Scientist: The target is a DUF3077 domain-containing protein from Pseudomonas: MSPDAAVKPDTLEGHVFTVVKGLSTESILTTLSETLASANAMANDLAFDLEGSRRHVALGLQQLIELGTLLANRALDDIELPQPPR

The starting minibinder is: SFEERAEEAAEYLEEYLEEGFDDDERKEFDKILDLMEDVADRILEILENSDDDDEEEKEELMEEVRQFKRVLRSLR

The two are predicted to dock like this:
């Protein structure tokens, strides 16, 4: 990890700024993945404690978590610049 | 669409919120909403600081994140 940070390219200031944001962005997205996993685990725990018809709340929470995951993945795609397929 | 899915999830949850949770369950639910709002805020931070040349796509995504935040806030 530390040696990879030392190997960062010393390119144009704008590109260096973008690369630094990309690394910070990758760290933020890792934290987002962990936060989303925590939310999902808590939703599952809540669903397990709920009785009867209230288990539908867990389904609604799962949908919200899936939507948050979708937004996070799309944000990652937008900032990594699309690479040509192939 | 994302907007339709977010609104459907909110309507579904609102039905159960009116009758549904005891105090402990409500606190757990609110914690989940807090985590999701933090996710949304982090995504907006990433997009606002992005120097992407697809500004229309970025703005559309930011709009969806703001809608997502409105849904989360409506459930509190």
């Amino acid at each position: 990890m530390s040696p990879d940070a030392a190997v960062k390219p010393d390119t144009l200031e704008g590109h260096v700024f973008t690369v630094v944001k990309g690394l910070s962005t990758e760290s933020i997205l890792t934290t987002l993945s962990e936060t989303l996993a925590s939310a999902n685990a808590m939703a599952n725990d809540l669903a397990f404690d709920l009785e009867g018809s209230r288990r539908h709340v867990a389904l609604g929470l799962q949908q919200l978590i899936e939507l948050g995951t979708l937004l996070a993945n799309r944000a990652l795609d937008d900032i990594e610049l699309p690479q040509p397929p192939r | 669409s994302f907007e339709e899915r977010a609104e459907e999830a909110a309507e579904y949850l609102e039905e159960y919120l009116e009758e549904g949770f005891d105090d402990d369950e409500r606190k757990e639910f609110d914690k989940i909403l807090d985590l999701m709002e933090d996710v949304a805020d982090r995504i907006l931070e990433i997009l606002e600081n992005s120097d992407d040349d697809d500004e229309e796509e970025k703005e559309e995504l930011m709009e969806e994140v703001r809608q997502f935040k409105r849904v989360l806030r409506s459930l509190r």

All structures and effects here are computed, not measured, and come from comparing predicted complexes.

The first design is L35F+L47V+N49S. The binder's Leu35 rests on the target's Thr35, Ser38 and Ala39, its Leu47 meets Ala75, and its Asn49 grazes Lys21. What happens?

Colleague: Predicted affinity decreases, so the starting binder remains the template, the design we build on. Phe35 touches the target's Thr35 and Leu36 but leaves Ser38 and Ala39. Val47 keeps its partner, while Ser49 has none. The ring may fit poorly against those small residues, though the changes can't be separated.

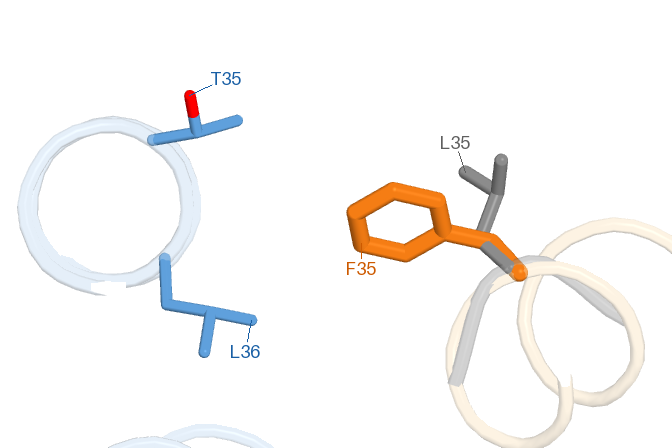
L35F near the target's Thr35 and Leu36, with the old binder overlaid on the new pose, the old side chain gray, the new one orange and target residues blue. Each close-up shows one of several predicted models, with close polar atoms joined by dashes; a bond that most other predictions lack is treated as absent in the text.

Scientist: What about A9Y+F21H+K58D? Ala9 sits against the target's Leu64, Phe21 against Leu50 and Val57, and Lys58 brushes Asp78.

Colleague: It comes out far behind in the prediction, with no reliable placement on the target. Tyrosine may be too bulky for an alanine's space, and histidine is a more polar partner for those greasy side chains.

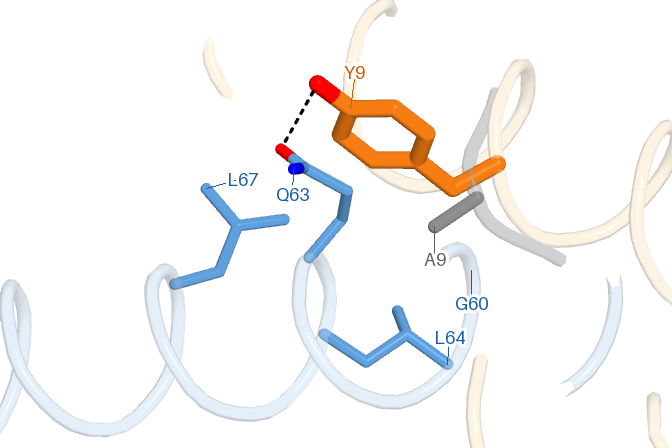
A9Y with the target's Gly60, Gln63, Leu64 and Leu67.

Scientist: Next is L13S+E25A+L47F. Leu13 covers the target's Val57, Gly60 and Leu64. Glu25 lies along its Leu46 and Leu50 and forms a salt bridge with Arg54, while Leu47 meets Ala75.

Colleague: Predicted affinity decreases sharply, and the binding pose is uncertain. Serine plausibly leaves a hydrophobic patch poorly covered, but the shortened side chain at 25 or the added ring at 47 could also matter.

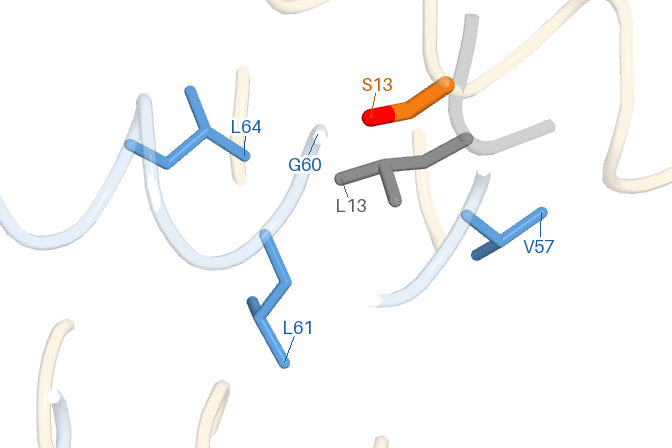
L13S with the target's Val57, Gly60, Leu61 and Leu64.

Scientist: And R5N+I43T+L72K? Arg5 leans on the target's Leu67, Ile43 on Leu71 and Ala72, and Leu72 only just reaches Leu64.

Colleague: This falls far behind in the prediction, without a trustworthy complex to inspect. Each change puts a shorter or more polar side chain beside a target leucine, so I suspect lost hydrophobic packing.

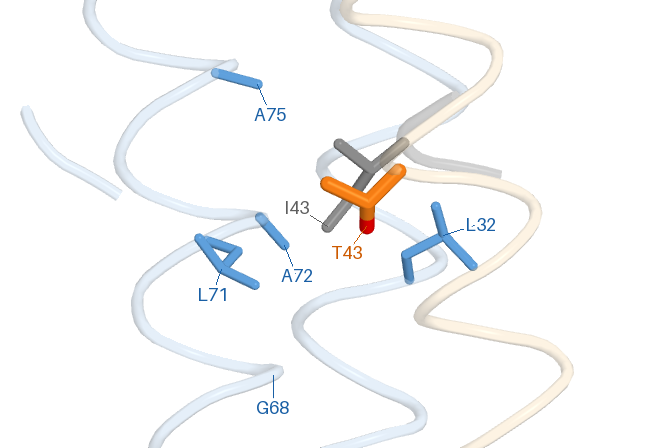
I43T with the target's Leu32, Gly68, Leu71, Ala72 and Ala75.

Scientist: How does Y16I+L35I+I43A fare? Tyr16 spans the target's Arg54, His56 and Val57. Leu35 lies on its Thr35, Ser38 and Ala39, and Ile43 on Leu71 and Ala72.

Colleague: There is a large decrease in predicted affinity, and no dependable pose. Losing the broad ring at 16 and most of the side chain at 43 probably removes too much packing surface.

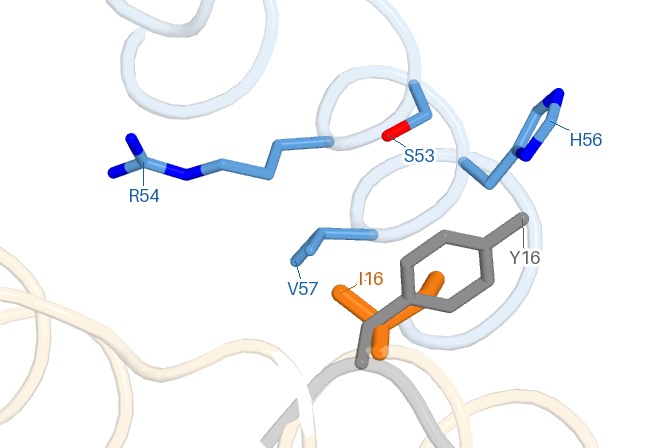
Y16I with the target's Ser53, Arg54, His56 and Val57.

Scientist: Take Y12Q+D23S+K31R. Tyr12 hydrogen-bonds to the target's His56 and lies against it and Gly60. Asp23 has no steady partner, and Lys31 touches the target's Met42.

Colleague: It comes out ahead in the prediction and becomes the template. Gln12 only skims the target's Gly60 and Gln63, Ser23 stays free, and Arg31 keeps Met42. The contacts don't explain the gain.

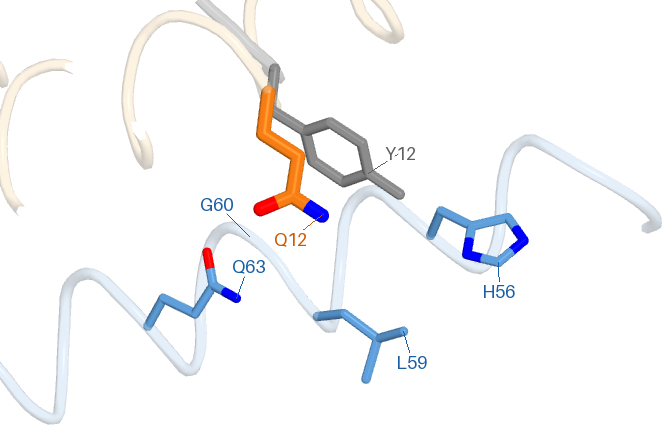
Y12Q with the target's His56, Leu59, Gly60 and Gln63.

Scientist: From there, what does Q12K+L13M+L61N do? Gln12 has those light contacts, Leu13 covers the target's Val57, Gly60, Leu61 and Leu64, and the binder's Leu61 rests on Arg74 and Ala75.

Colleague: Predicted affinity is about the same, so the template stays. Met13 covers the same patch, as suits another flexible hydrophobic residue, and Lys12 grazes the target's His56. Asn61 trades packing for a hydrogen bond to the target's Asp78, while the binder's Gly20 loses its backbone bond to Arg54. These effects may cancel.

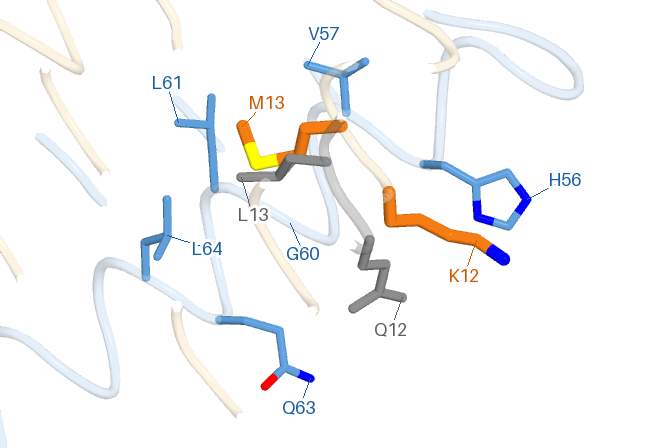
L13M and Q12K with the target's His56, Val57, Gly60, Leu61, Gln63 and Leu64.

Scientist: Then R5K+Q12Y+E18D. Arg5 touches the target's Leu67, Gln12 skims Gly60 and Gln63, and Glu18 has no lasting contact.

Colleague: Here predicted affinity decreases. Lys5 keeps the target's Leu67, Asp18 stays free, and Tyr12 lies against His56, Leu59 and Gly60. Both comparisons of tyrosine with glutamine at 12 favor the glutamine design, hinting that the ring suits this spot less well, though other changes come along each time.

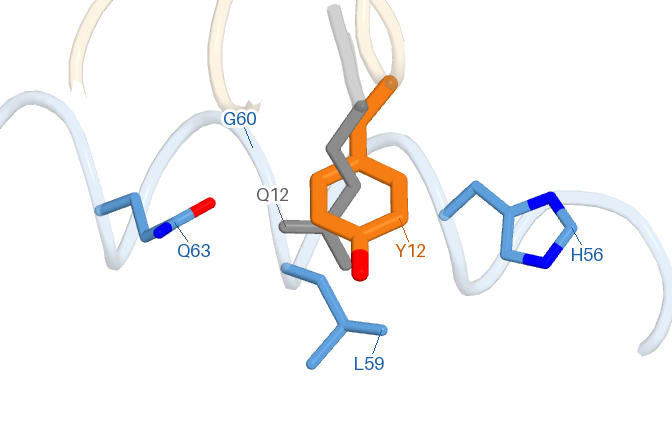
Q12Y with the target's His56, Leu59, Gly60 and Gln63.

Scientist: What of E25D+I32V+M36Q? Glu25 contacts the target's Leu46, Leu50 and Arg54. Ile32 fits against its Met42, Ala43 and Leu61, and Met36 against Leu36 and Ile65.

Colleague: The prediction puts it far behind and gives no credible pose. Two side chains shorten, and a polar amide replaces methionine in the hydrophobic middle of the interface, which probably undermines the packing there.

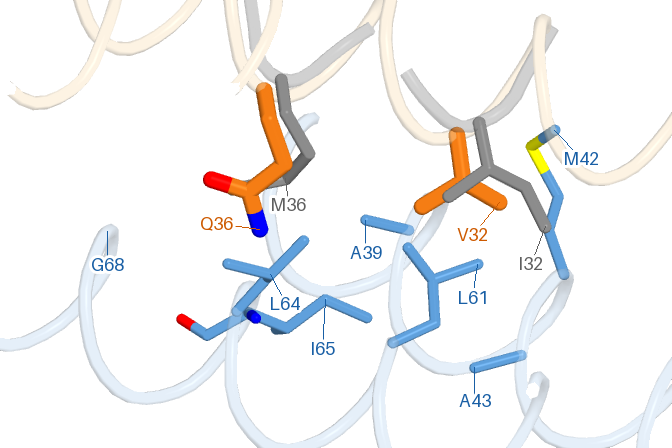
I32V and M36Q with target residues including Met42, Ala43, Leu61 and Ile65.

Scientist: Consider E25Q+D52S+D53R. Glu25 has its packing and its salt bridge to the target's Arg54, Asp52 grazes Asp78 and Ile79, and Asp53 has no regular partner.

Colleague: Predicted affinity increases, making this the template. Gln25 keeps the target's Leu46 but gives up the salt bridge. Ser52 hydrogen-bonds to the target's Asp78. Arg53 bonds to the backbone of Asp77, Asp78 and Ile79 and lies against Asp78 and Glu80. Removing negative charges near that acidic stretch probably lets the binder's loop settle against it.

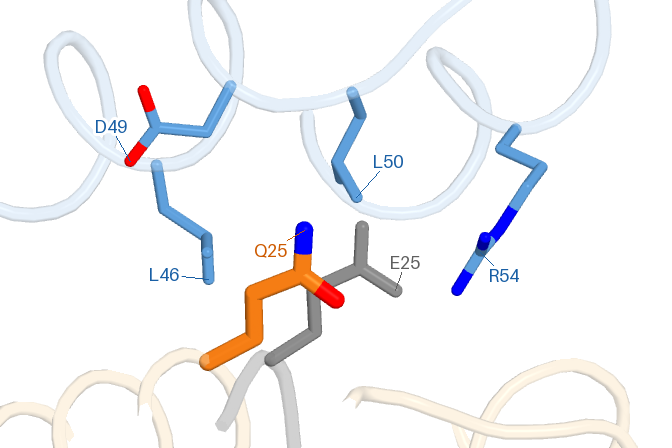
E25Q with the target's Leu46, Asp49, Leu50 and Arg54.

Scientist: How about A6V+L13V+R42I? Ala6 barely reaches the target's Leu67, Leu13 covers Val57, Gly60, Leu61 and Leu64, and Arg42 lies on Ile28 and Thr31.

Colleague: This comes out ahead in the prediction and takes over as the template. Val6 now packs against the target's Leu67 and Ile42 against Leu32, while Val13 keeps Gly60 and Leu61. The binder's Gln12 and Gln25 gain hydrogen bonds to the backbone of the target's His56 and Asp49, respectively. Better hydrophobic matching at 6 and 42 is a plausible reason, though no change is isolated.

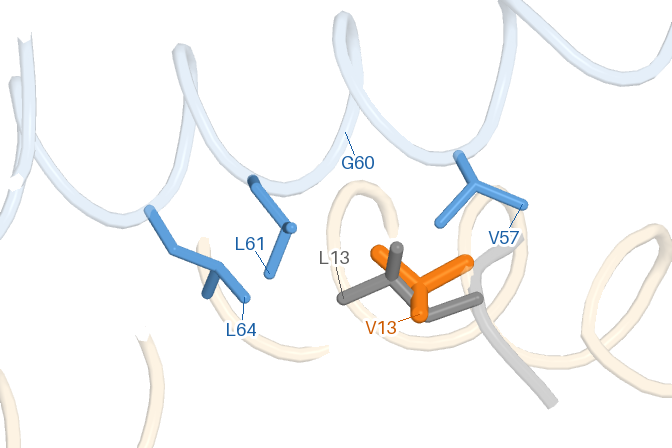
L13V with the target's Val57, Gly60, Leu61 and Leu64.

Scientist: Now L35A+I43V+E45F. Leu35 touches the target's Thr35, Ser38 and Ala39, Ile43 touches Leu71 and Ala72, and Glu45 has no steady contact.

Colleague: The prediction is about level, and the template is kept. Ala35 retains only the target's Ala39 and Val43 only Ala72, while Phe45 reaches Lys21 and Ile28. The new ring may offset the lost packing. Valine may also preserve hydrophobic bulk at 43 that threonine and alanine lack.

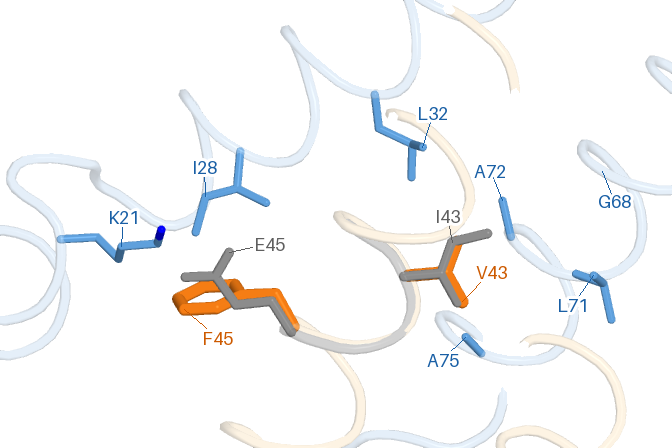
I43V and E45F with target residues including Lys21, Ile28, Leu71 and Ala72.

Scientist: And F29M+D51V+D54R? Phe29 sits on the target's Val57 and Leu61, Asp51 brushes Asp78 and Ile79, and Asp54 brushes Asp78.

Colleague: Predicted affinity holds roughly steady, leaving the template in place. Met29 keeps the target's Leu61, Val51 makes a backbone hydrogen bond with Glu80, and the binder's Arg54 hardly reaches Asp78. Removing more acid from this region brings no evident gain, perhaps because these positions are peripheral.

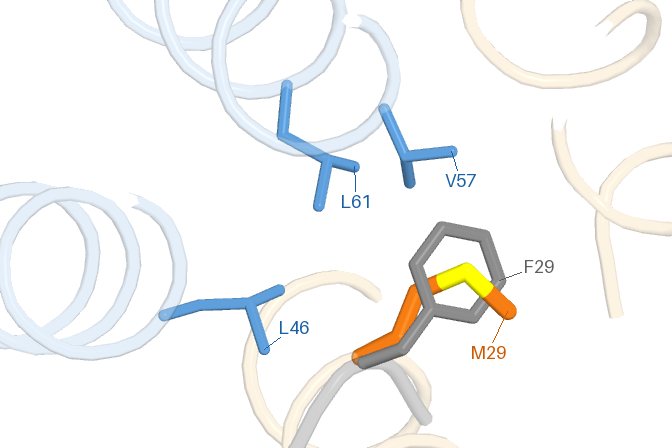
F29M with the target's Leu46, Val57 and Leu61.

Scientist: What happens with L17E+L61R+F68L? Leu17 grazes the target's Val57, the binder's Leu61 rests on Arg74 and Ala75, and Phe68 spans Leu64, Gly68 and Leu71.

Colleague: It comes out behind in the prediction. Glu17 still grazes the target's Val57. Arg61 forms a salt bridge with the target's Asp78 but sits near the positive Arg74, and Leu68 keeps only Leu71. Glycine has no side chain, so it likely leaves a hollow that phenylalanine fills better than leucine.

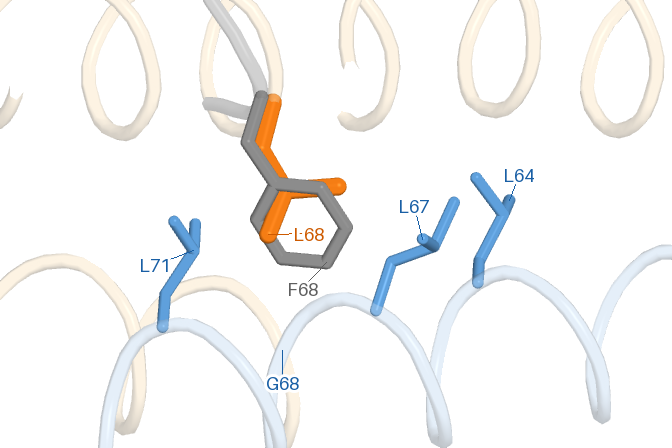
F68L with the target's Leu64, Leu67, Gly68 and Leu71.

Scientist: Next comes F2I+V13A+E60M. Phe2 lies on the target's Leu67 and Leu71, Val13 on Gly60 and Leu61, and Glu60 has no steady partner.

Colleague: Affinity is predicted to decrease. Ile2 shifts to the target's Leu70, Leu71 and Arg74, Ala13 touches only Val57, and Met60 stays free. The binder's Gln12 also loses its bond to the target's His56. Alanine may be too small at 13, consistent with the earlier serine design, although the lost ring at 2 could contribute.

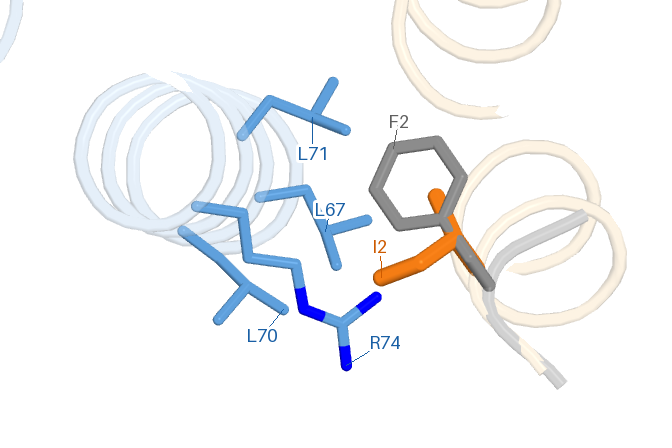
F2I with the target's Leu67, Leu70, Leu71 and Arg74.

Scientist: What about Q25M+F29L+I46L? Gln25 touches the target's Leu46 and bonds to the backbone of Asp49. Phe29 sits on its Val57 and Leu61, and Ile46 on Ile28 and Ile79.

Colleague: Predicted affinity is essentially unchanged, so the template stands. Met25 exchanges the hydrogen bond for packing along the target's Leu46, Asp49 and Leu50. The binder's Leu29 keeps Leu61, and its Leu46 meets the target's Ile28 and Leu29. Similarly sized, uncharged replacements seem to be tolerated here.

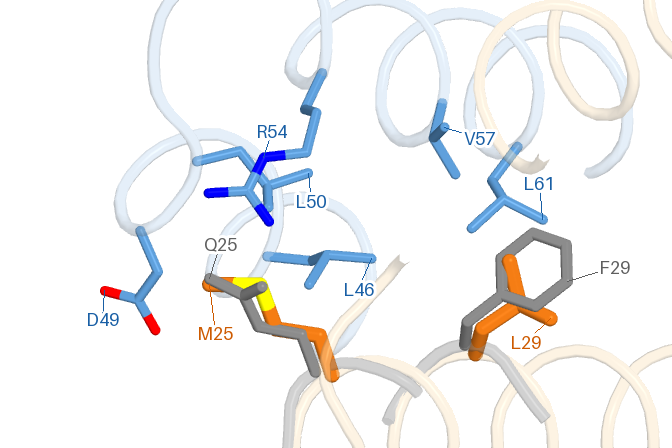
Q25M and F29L with the target's Leu46, Asp49, Leu50, Arg54, Val57 and Leu61.

Scientist: Which design is best overall?

Colleague: The one combining Y12Q+D23S+K31R, E25Q+D52S+D53R and A6V+L13V+R42I. It comes out far ahead of the start in the prediction, with a confidently modelled interface.

Its sequence is: SFEERVEEAAEQVEEYLEEGFDSDQRKEFDRILDLMEDVADIILEILENSDSRDEEEKEELMEEVRQFKRVLRSLR

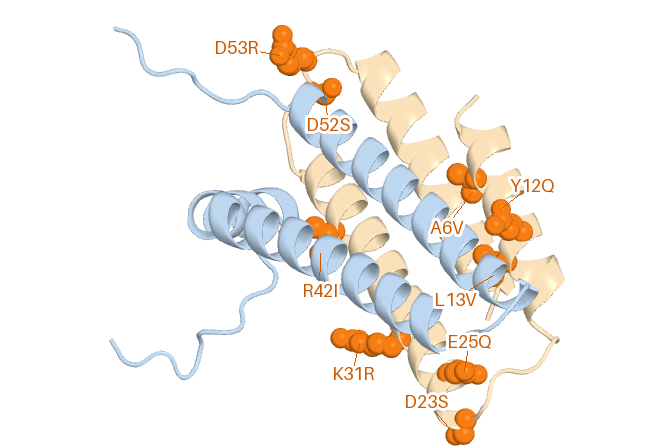
The whole final complex, with the target pale blue, the binder pale orange and side chains that differ from the start as orange spheres.

Scientist: So what does this target want from a binder?

Colleague: The predictions favor a broad hydrophobic face, though grouped changes leave each position's role an inference. The binder's second helix supplies Ile32, Leu35, Met36, Val39, Ile42 and Ile43. Phe2, Val6 and Phe68 cover the target's surface from Leu64 to Leu71, and Tyr16 and Phe21 lie around its His56 and Val57. Position 13 suits valine, leucine or methionine, while 29 accepts phenylalanine, leucine or methionine.

At the edges, the predictions favor glutamine at 12, a long uncharged side chain at 25, and serine and arginine at 52 and 53, facing the target's acidic Asp78 and Glu80. They argue against large rings at 9 and 35, very small or polar residues at 13 and 43, and polar replacements in the hydrophobic middle.